# Recognition of a (p)ppGpp hydrolase by a nanobody

The target is a (p)ppGpp hydrolase from Orientia tsutsugamushi. The site is a helical surface where nonpolar and aromatic side chains lie among polar and charged ones.

Target sequence: MHPLEVAYMVADYSFETDTIITAILHDTIEDTTLTKEKIGQEFGHNIAEQVSDLTRIKDNKKISSREMIQTLYNRNKTELLLIKLFDRFHNIQTVSIKPYEKRQEIILETQQEFIPLAEYLKLPEIAIELNKYCELYAS

Starting nanobody (VHH): QVQLVESGGGLVQPGGRLRLSCAASGFLIFLYHMQWYRQSPGTERELVAAISSRDGSTDYGDSVKGRFTISRDNAKTTVYLEMNSLKPEDTATYYCSARSSAPHYWGRGTQVTVSS

A model of the two together, with the target as the first chain:
């Protein structure tokens, strides 16, 4: 359900089929036993690379959203930045179910990284909505 | 921690030139509109130059247009202000800022003094 909602949002802003498929698959390596190799077999090399690029695990260590966004920018992966933005937009809507400490971390991260990312990607309406959720859930 | 550290200020003669640097850390500089402001004692802080995060478009205050140039190097996480044809009226503390709709970060400033 979550990946499909993210893919739906991305489809309004991208015409690339691989990007939409990647959005559907974007958490699979991190959250399931589905491997990059299996994705490559089923969907091809490009999609497997894109899903791998969105995975927050590097050398068996989880990396920050900031590091991921910087890496995607450096590699000129604008379509994958859209996926990261809409993934956060979806997740912030339910942040109230997280423990207080985690909720505050997500809110701060959203304010420092994802609101500016939305503006960078020329999506000011998303930046406004992100801020609305941050204010709503900042106890 | 978000940090903006200005450097390159100093004393220079009228007609001289200076290059200010703003080193940024703790945030993704490429996502922010970067700006230079200045303030003389007893005055309000005024915008000197701005550079857009996305397309690199620039804007300048009327009093510095044609003399100052803002630029950014996202790989070095640094913003620059090239100041040419300096005048005594340019004497001020110069501040770097990083702006988005929500956060607006400021550096501590660097002094530029234009005097004979």
């Amino acid at each position: 359900m979550h990946p499909l909602e993210v893919a739906y949002m991305v489809a309004d802003y991208s015409f690339e089929t691989d990007t939409i498929i990647t959005a559907i698959l974007h958490d699979t390596i991190e959250d399931t036993t589905l491997t990059k190799e299996k994705i490559g077999q089923e969907f091809g090399h490009n999609i497997a690379e894109q899903v791998s690029d969105l995975t927050r695990i590097k050398d068996n260590k989880k990396i920050s959203s900031r590091e991921m966004i910087q890496t995607l920018y450096n590699r000129n992966k604008t379509e994958l930045l859209l996926i990261k933005l809409f993934d956060r937009f979806h997740n912030i809507q339910t942040v109230s179910i997280k423990p207080y400490e985690k909720r505050q971390e997500i809110i701060l991260e959203t304010q420092q990284e994802f609101i500016p990312l939305a503006e960078y990607l020329k999506l000011p309406e998303i930046a406004i909505e992100l801020n609305k959720y941050c204010e709503l859930y900042a106890s | 921690q978000v940090q903006l550290v200005e450097s390159g200020g100093g004393l220079v003669q009228p007609g001289g030139r200076l290059r200010l640097s703003c080193a940024a850390s703790g945030f993704l500089i490429f996502l922010y509109h970067m700006q230079w402001y200045r303030q003389s004692p007893g005055t309000e802080r005024e915008l000197v130059a701005a550079i857009s995060s996305r397309d690199g478009s620039t804007d300048y205050g009327d009093s510095v247009k044609g003399r100052f140039t803002i630029s950014r190097d996202n790989a070095k996480t640094t913003v620059y202000l090239e100041m040419n044809s300096l005048k005594p009226e340019d004497t001020a503390t110069y501040y770097c800022s990083a702006r988005s709709s929500a956060p607006h970060y400021w550096g501590r400033g660097t002094q530029v003094t234009v005097s004979s």

All structures and outcomes here come from computational prediction, not from experiment. Residues are numbered sequentially along each chain, without an antibody numbering scheme.

One part of the site comprises the target's Arg66, Ile69, Gln70 and Tyr73. The other runs from Gln111 to Tyr120 and includes the nonpolar Ile115, Pro116 and Leu117. The nanobody's CDR1 loop spans both, while CDR2 and CDR3 meet the second. Each round makes one substitution in the reference, the best design so far.

## Round 1: glutamine in place of Tyr105

With glutamine in place of Tyr105 in CDR3, the design scores below the starting nanobody. The tyrosine only grazes the target's Gln112, yet the variant cannot be placed reliably on the target. So faint a contact does not explain the loss.

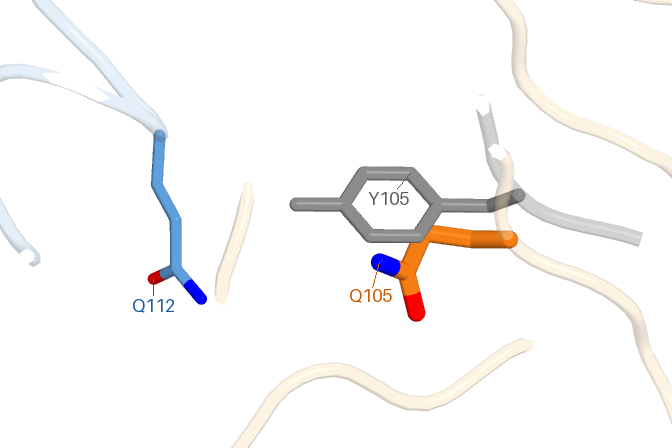
Glutamine (orange) in place of Tyr105 (gray), with the target's Gln112 in blue. Dashes in these pictures mark polar contacts in a single prediction; only those that persist from model to model count as bonds in the text.

## Round 2: histidine in place of Ser100

Histidine in place of Ser100 in CDR3 is predicted to destabilize the complex. The small serine rests against the target's Pro116, whereas the variant has no dependable binding geometry. An imidazole ring may need more room than this position offers.

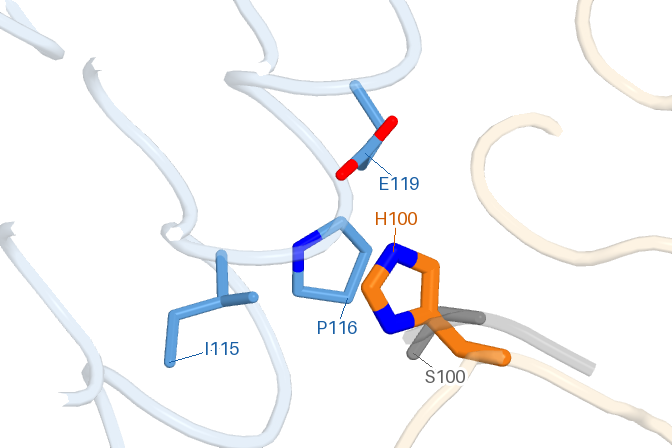
Histidine in place of Ser100, with target residues Ile115, Pro116 and Glu119.

## Round 3: tyrosine in place of Leu28

Tyrosine in place of Leu28 in CDR1 comes out far behind in the prediction. Leucine nestles among the target's Arg66, Ile69 and Gln70, and with tyrosine no convincing complex emerges. A long, flat ring probably fits poorly where a compact, branched side chain sits.

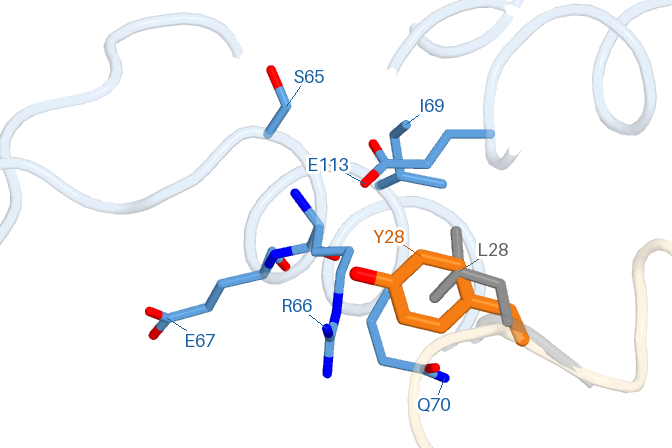
Tyrosine in place of Leu28, with target residues including Arg66, Ile69 and Gln70.

## Round 4: lysine in place of Ser53

The modelled interface deteriorates with lysine in place of Ser53 in CDR2. Serine scarcely reaches the target's Tyr120, and lysine leaves the nanobody's placement uncertain. Either its length or its positive charge could be responsible.

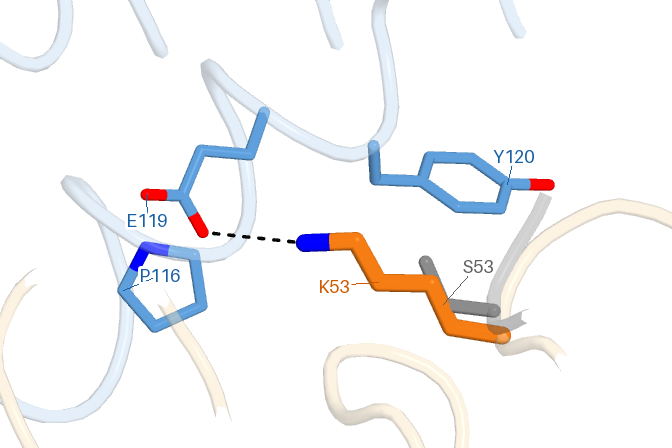
Lysine in place of Ser53, with target residues Pro116, Glu119 and Tyr120.

## Round 5: glutamine in place of Tyr32

Glutamine in place of Tyr32 in CDR1 scores far below the reference. Tyrosine both hydrogen-bonds to the backbone of the target's Gln112 and lies against Pro116, and the variant finds no reliable orientation. Glutamine can form hydrogen bonds too, but presumably lacks the reach and ring surface to do both jobs.

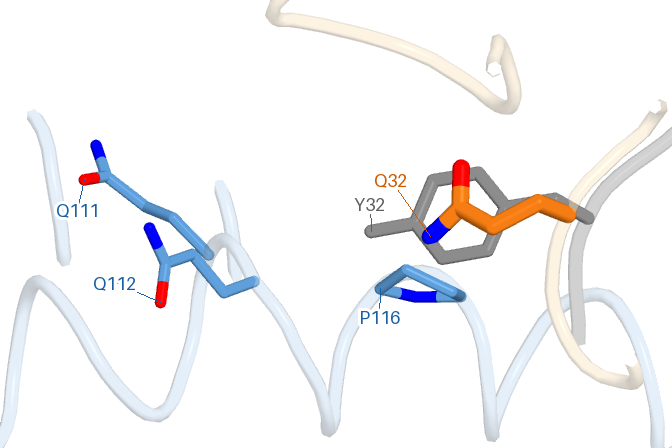
Glutamine in place of Tyr32, with target residues Gln111, Gln112 and Pro116.

## Round 6: proline in place of Arg54

With proline in place of Arg54 in CDR2, the modelled interface improves, and this design becomes the reference. Arginine hydrogen-bonds to the backbone of the target's Tyr120 and leans on Tyr120 and Lys122, bringing two positive charges close together. Proline only brushes these residues, and the binder's Phe30 loses contact with the target's Gln70. Relief of charge repulsion, perhaps with a stiffer loop, seems to outweigh the lost contacts.

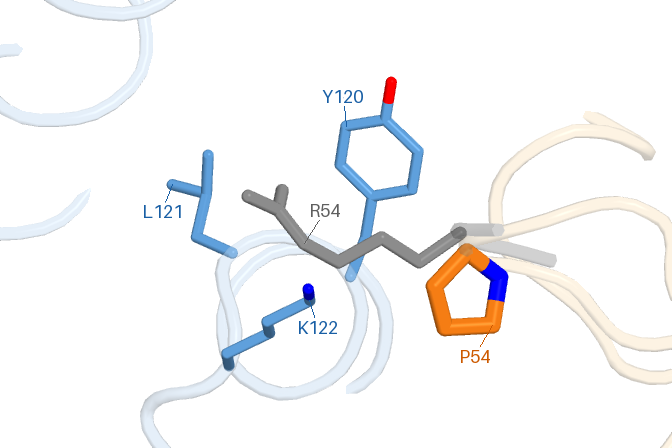
Proline in place of Arg54, with target residues Tyr120, Leu121 and Lys122.

## Round 7: lysine in place of Phe30

Lysine in place of Phe30 in CDR1 is predicted to destabilize the complex severely. Phenylalanine lies against two target rings, Tyr73 and Tyr120, while the variant yields no trustworthy arrangement. A flexible, charged chain that prefers water is probably a poor partner for this aromatic patch.

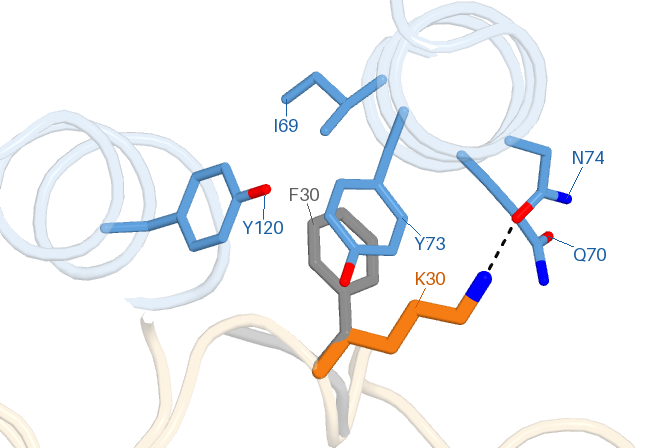
Lysine in place of Phe30, with target residues including Ile69, Tyr73 and Tyr120.

## Round 8: glutamate in place of Arg99

Glutamate in place of Arg99 in CDR3 scores about level with the reference and is not kept. Neither side chain makes lasting contact with the target, which may be why reversing the charge matters so little. The binder's Phe30 regains the target's Gln70, without evident benefit.

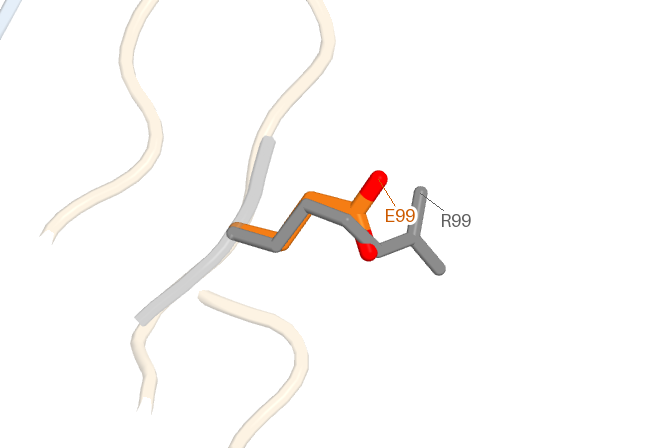
Glutamate in place of Arg99, with no target residue near enough to be drawn.

## Round 9: tyrosine in place of Ser100

The modelled interface deteriorates sharply with tyrosine in place of Ser100. Where serine touches the target's Pro116, the ring also covers Ile115 and Glu119. In addition, the binder's Leu28 reaches the target's Glu113, and framework Asn74 gains a backbone hydrogen bond with the target's Gln70. However, the binder's Ser101 loses both its hydrogen bonds to Glu119, suggesting that the ring displaces a polar interaction worth more than these gains.

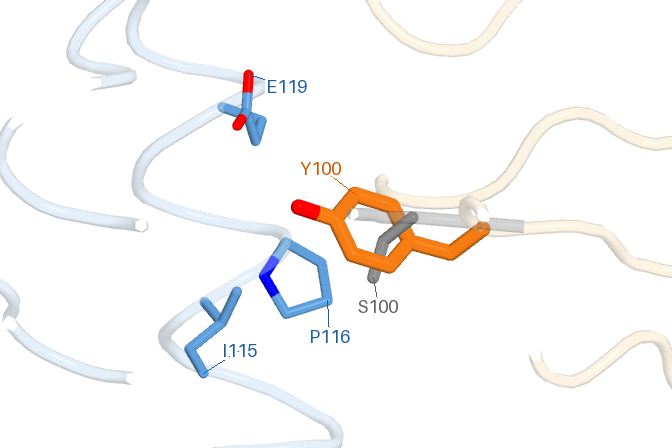
Tyrosine in place of Ser100, with target residues Ile115, Pro116 and Glu119.

## Round 10: asparagine in place of Ser101

Asparagine in place of Ser101 in CDR3 comes out behind in the prediction. Serine holds the target's Glu119 through both its backbone and its hydroxyl. Asparagine keeps a side-chain hydrogen bond and adds some packing, but the backbone bond disappears. The shorter serine probably lets the main chain approach the carboxylate more closely.

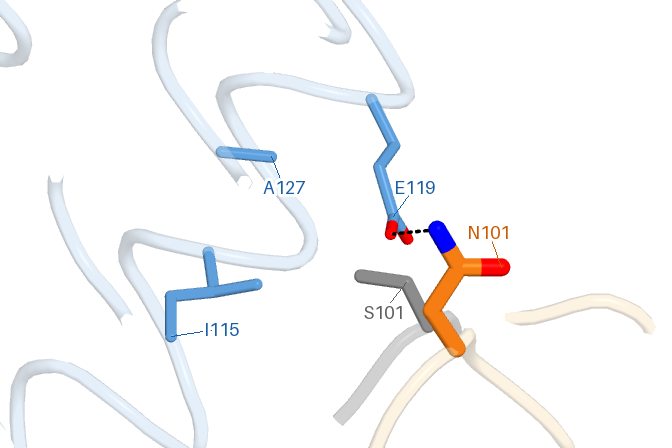
Asparagine in place of Ser101, with target residues Ile115, Glu119 and Ala127.

## Round 11: serine in place of Gly26

With serine in place of Gly26 in CDR1, the design scores below the reference. Glycine's backbone hydrogen bond to the target's Arg66 gives way to a glancing contact. New packing of the binder's Leu28 and Phe30 against the target's Glu113 and Gln70, respectively, does not compensate. The bond may depend on a backbone conformation that glycine adopts more easily.

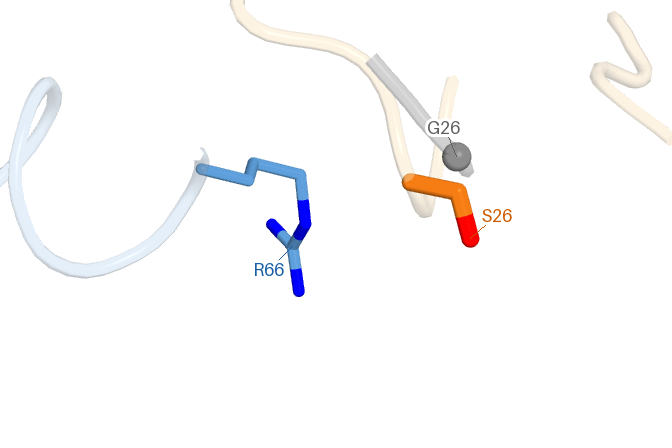
Serine in place of Gly26, with the target's Arg66.

## Round 12: valine in place of Pro103

Valine in place of Pro103 in CDR3 is predicted to stabilize the complex, and it joins Pro54 in the reference. Proline skims the target's Gln111 and valine has no persistent contact, but the binder's Tyr105 now hydrogen-bonds to the target's Gln112. The benefit appears indirect: removing proline's constraint may let the loop position Tyr105 better.

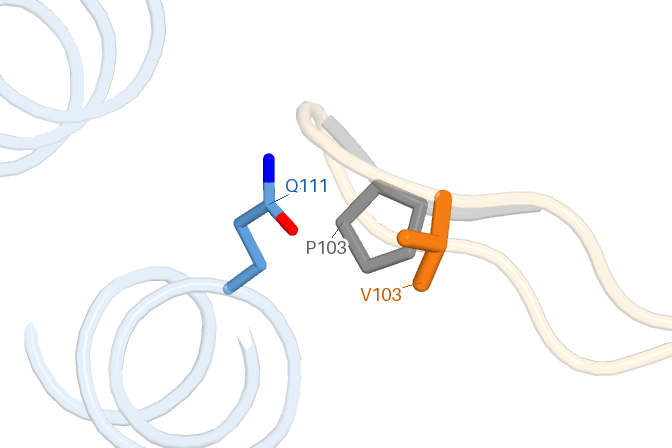
Valine in place of Pro103, with the target's Gln111.

## Round 13: phenylalanine in place of Ile29

Phenylalanine in place of Ile29 in CDR1 comes out ahead in the prediction and is carried into the reference. Neither residue engages the target steadily, but the neighbours' contacts shift. The binder's Leu28 gains the target's Glu113 as Leu31 loses it, and Phe30 gains the target's Ile69. The larger side chain may adjust the loop from within.

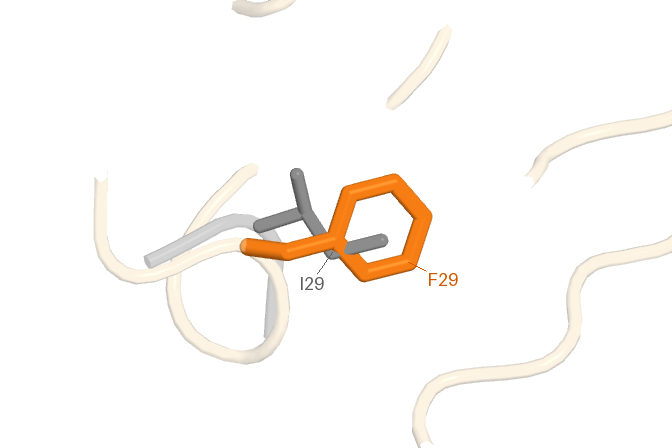
Phenylalanine in place of Ile29, with no target residue near enough to be drawn.

## Round 14: glutamine in place of Leu28

The modelled interface deteriorates with glutamine in place of Leu28. Leucine by now contacts the target's Arg66, Ile69, Gln70 and Glu113. Glutamine hydrogen-bonds to the Arg66 backbone but retains packing only with Gln70. The new bond apparently does not repay the lost nonpolar fit.

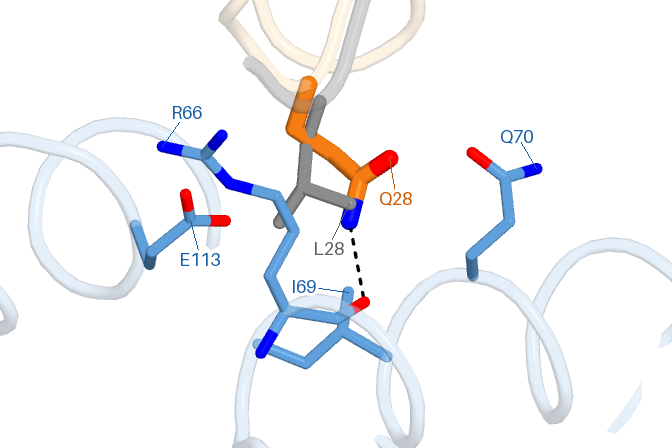
Glutamine in place of Leu28, with target residues Arg66, Ile69, Gln70 and Glu113.

## Round 15: tryptophan in place of Tyr105

Tryptophan in place of Tyr105 leaves the prediction essentially unchanged, so tyrosine stays. The hydrogen bond to the target's Gln112 is exchanged for packing against the same residue, which suggests that a broad aromatic surface can stand in for that bond.

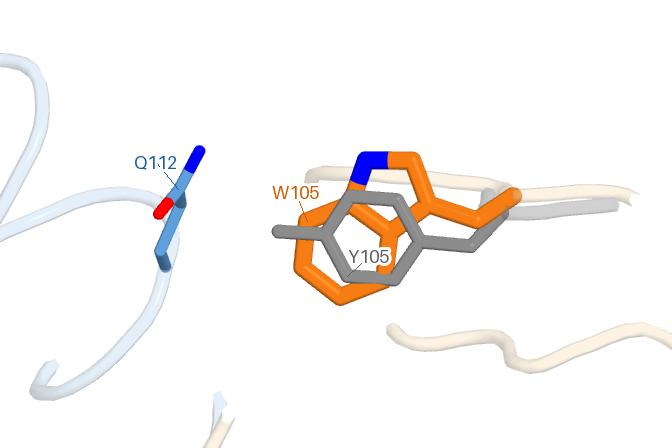
Tryptophan in place of Tyr105, with the target's Gln112.

## Round 16: phenylalanine in place of Ser100

Phenylalanine in place of Ser100 scores far below the reference. Like tyrosine, it spreads from the target's Pro116 onto Ile115 and Glu119, and the binder's Ser101 loses both bonds to Glu119. The binder's Ala102 also parts from Ile115. Since this ring has no hydroxyl, bulk is the likely common problem, consistent with the histidine result.

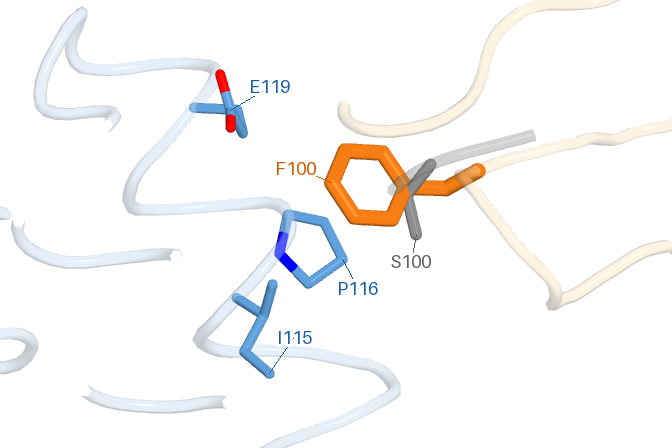
Phenylalanine in place of Ser100, with target residues Ile115, Pro116 and Glu119.

## Round 17: glutamate in place of Tyr105

Glutamate in place of Tyr105 is predicted to destabilize the complex. The hydrogen bond to the target's Gln112 is lost, and no stable contact replaces it. Taken with the glutamine and tryptophan results, this points to a preference for an aromatic ring.

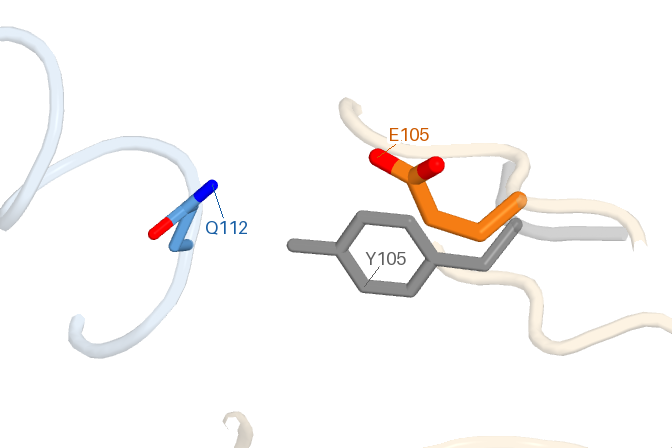
Glutamate in place of Tyr105, with the target's Gln112.

## Round 18: tyrosine in place of Phe27

With tyrosine in place of Phe27 in CDR1, the design scores about the same, and the reference stands. Both rings make only marginal contact with the target's Arg66, so the added hydroxyl seems to have little to do.

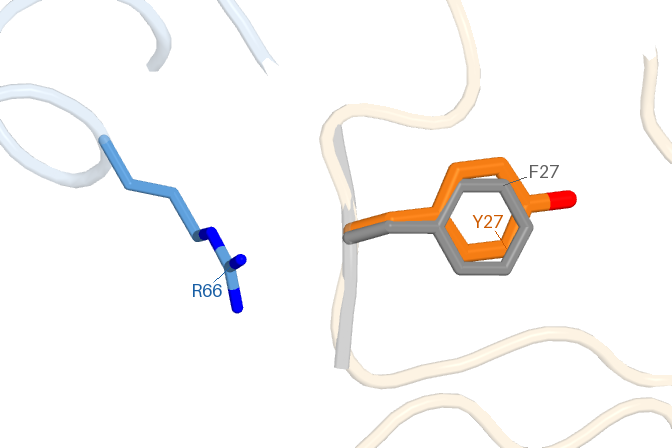
Tyrosine in place of Phe27, with the target's Arg66.

## The resulting design

The best design combines phenylalanine in place of Ile29, proline in place of Arg54 and valine in place of Pro103. It scores far above the start, and its interface is predicted with confidence.

Final sequence: QVQLVESGGGLVQPGGRLRLSCAASGFLFFLYHMQWYRQSPGTERELVAAISSPDGSTDYGDSVKGRFTISRDNAKTTVYLEMNSLKPEDTATYYCSARSSAVHYWGRGTQVTVSS

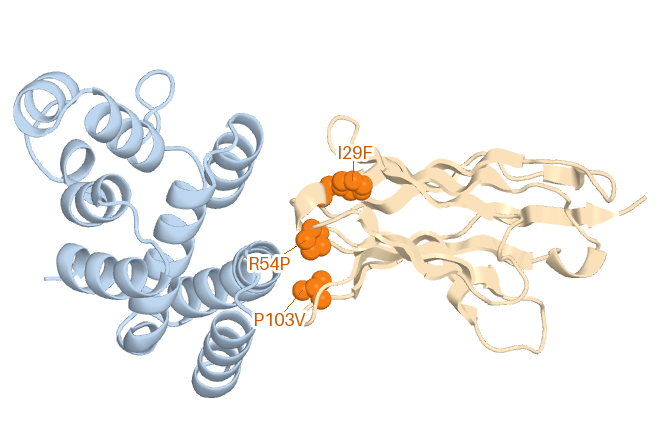
The whole final complex, with the target pale blue, the nanobody pale orange and the substituted side chains as orange spheres.

## What this target wants from a binder

The predictions favor a largely nonpolar CDR1: a branched aliphatic Leu28 against the target's Arg66, Ile69 and Gln70, an aromatic Phe30 against its Tyr73 and Tyr120, and Tyr32 spanning its Pro116 and Gln112 backbone. The binder's Gly26 supplies a backbone bond to Arg66. The binder's Leu31 and Asn74 also meet the target, around Leu117 and at Tyr73 respectively, but remain untested.

In CDR3 they favor a small Ser100, a Ser101 doubly bonded to the target's Glu119, and an aromatic residue at 105 beside the target's Gln112. Away from the main contacts they prefer Phe29, Pro54 and Val103, probably for loop shape and, at 54, relief of repulsion.

They disfavor rings at binder positions 28 and 100, flexible polar or charged replacements at 28, 30, 32 and 105, and long, positively charged side chains at 53 and 54. Extra packing is predicted to be a poor trade when it costs the binder's backbone hydrogen bonds to the target's Arg66 or Glu119.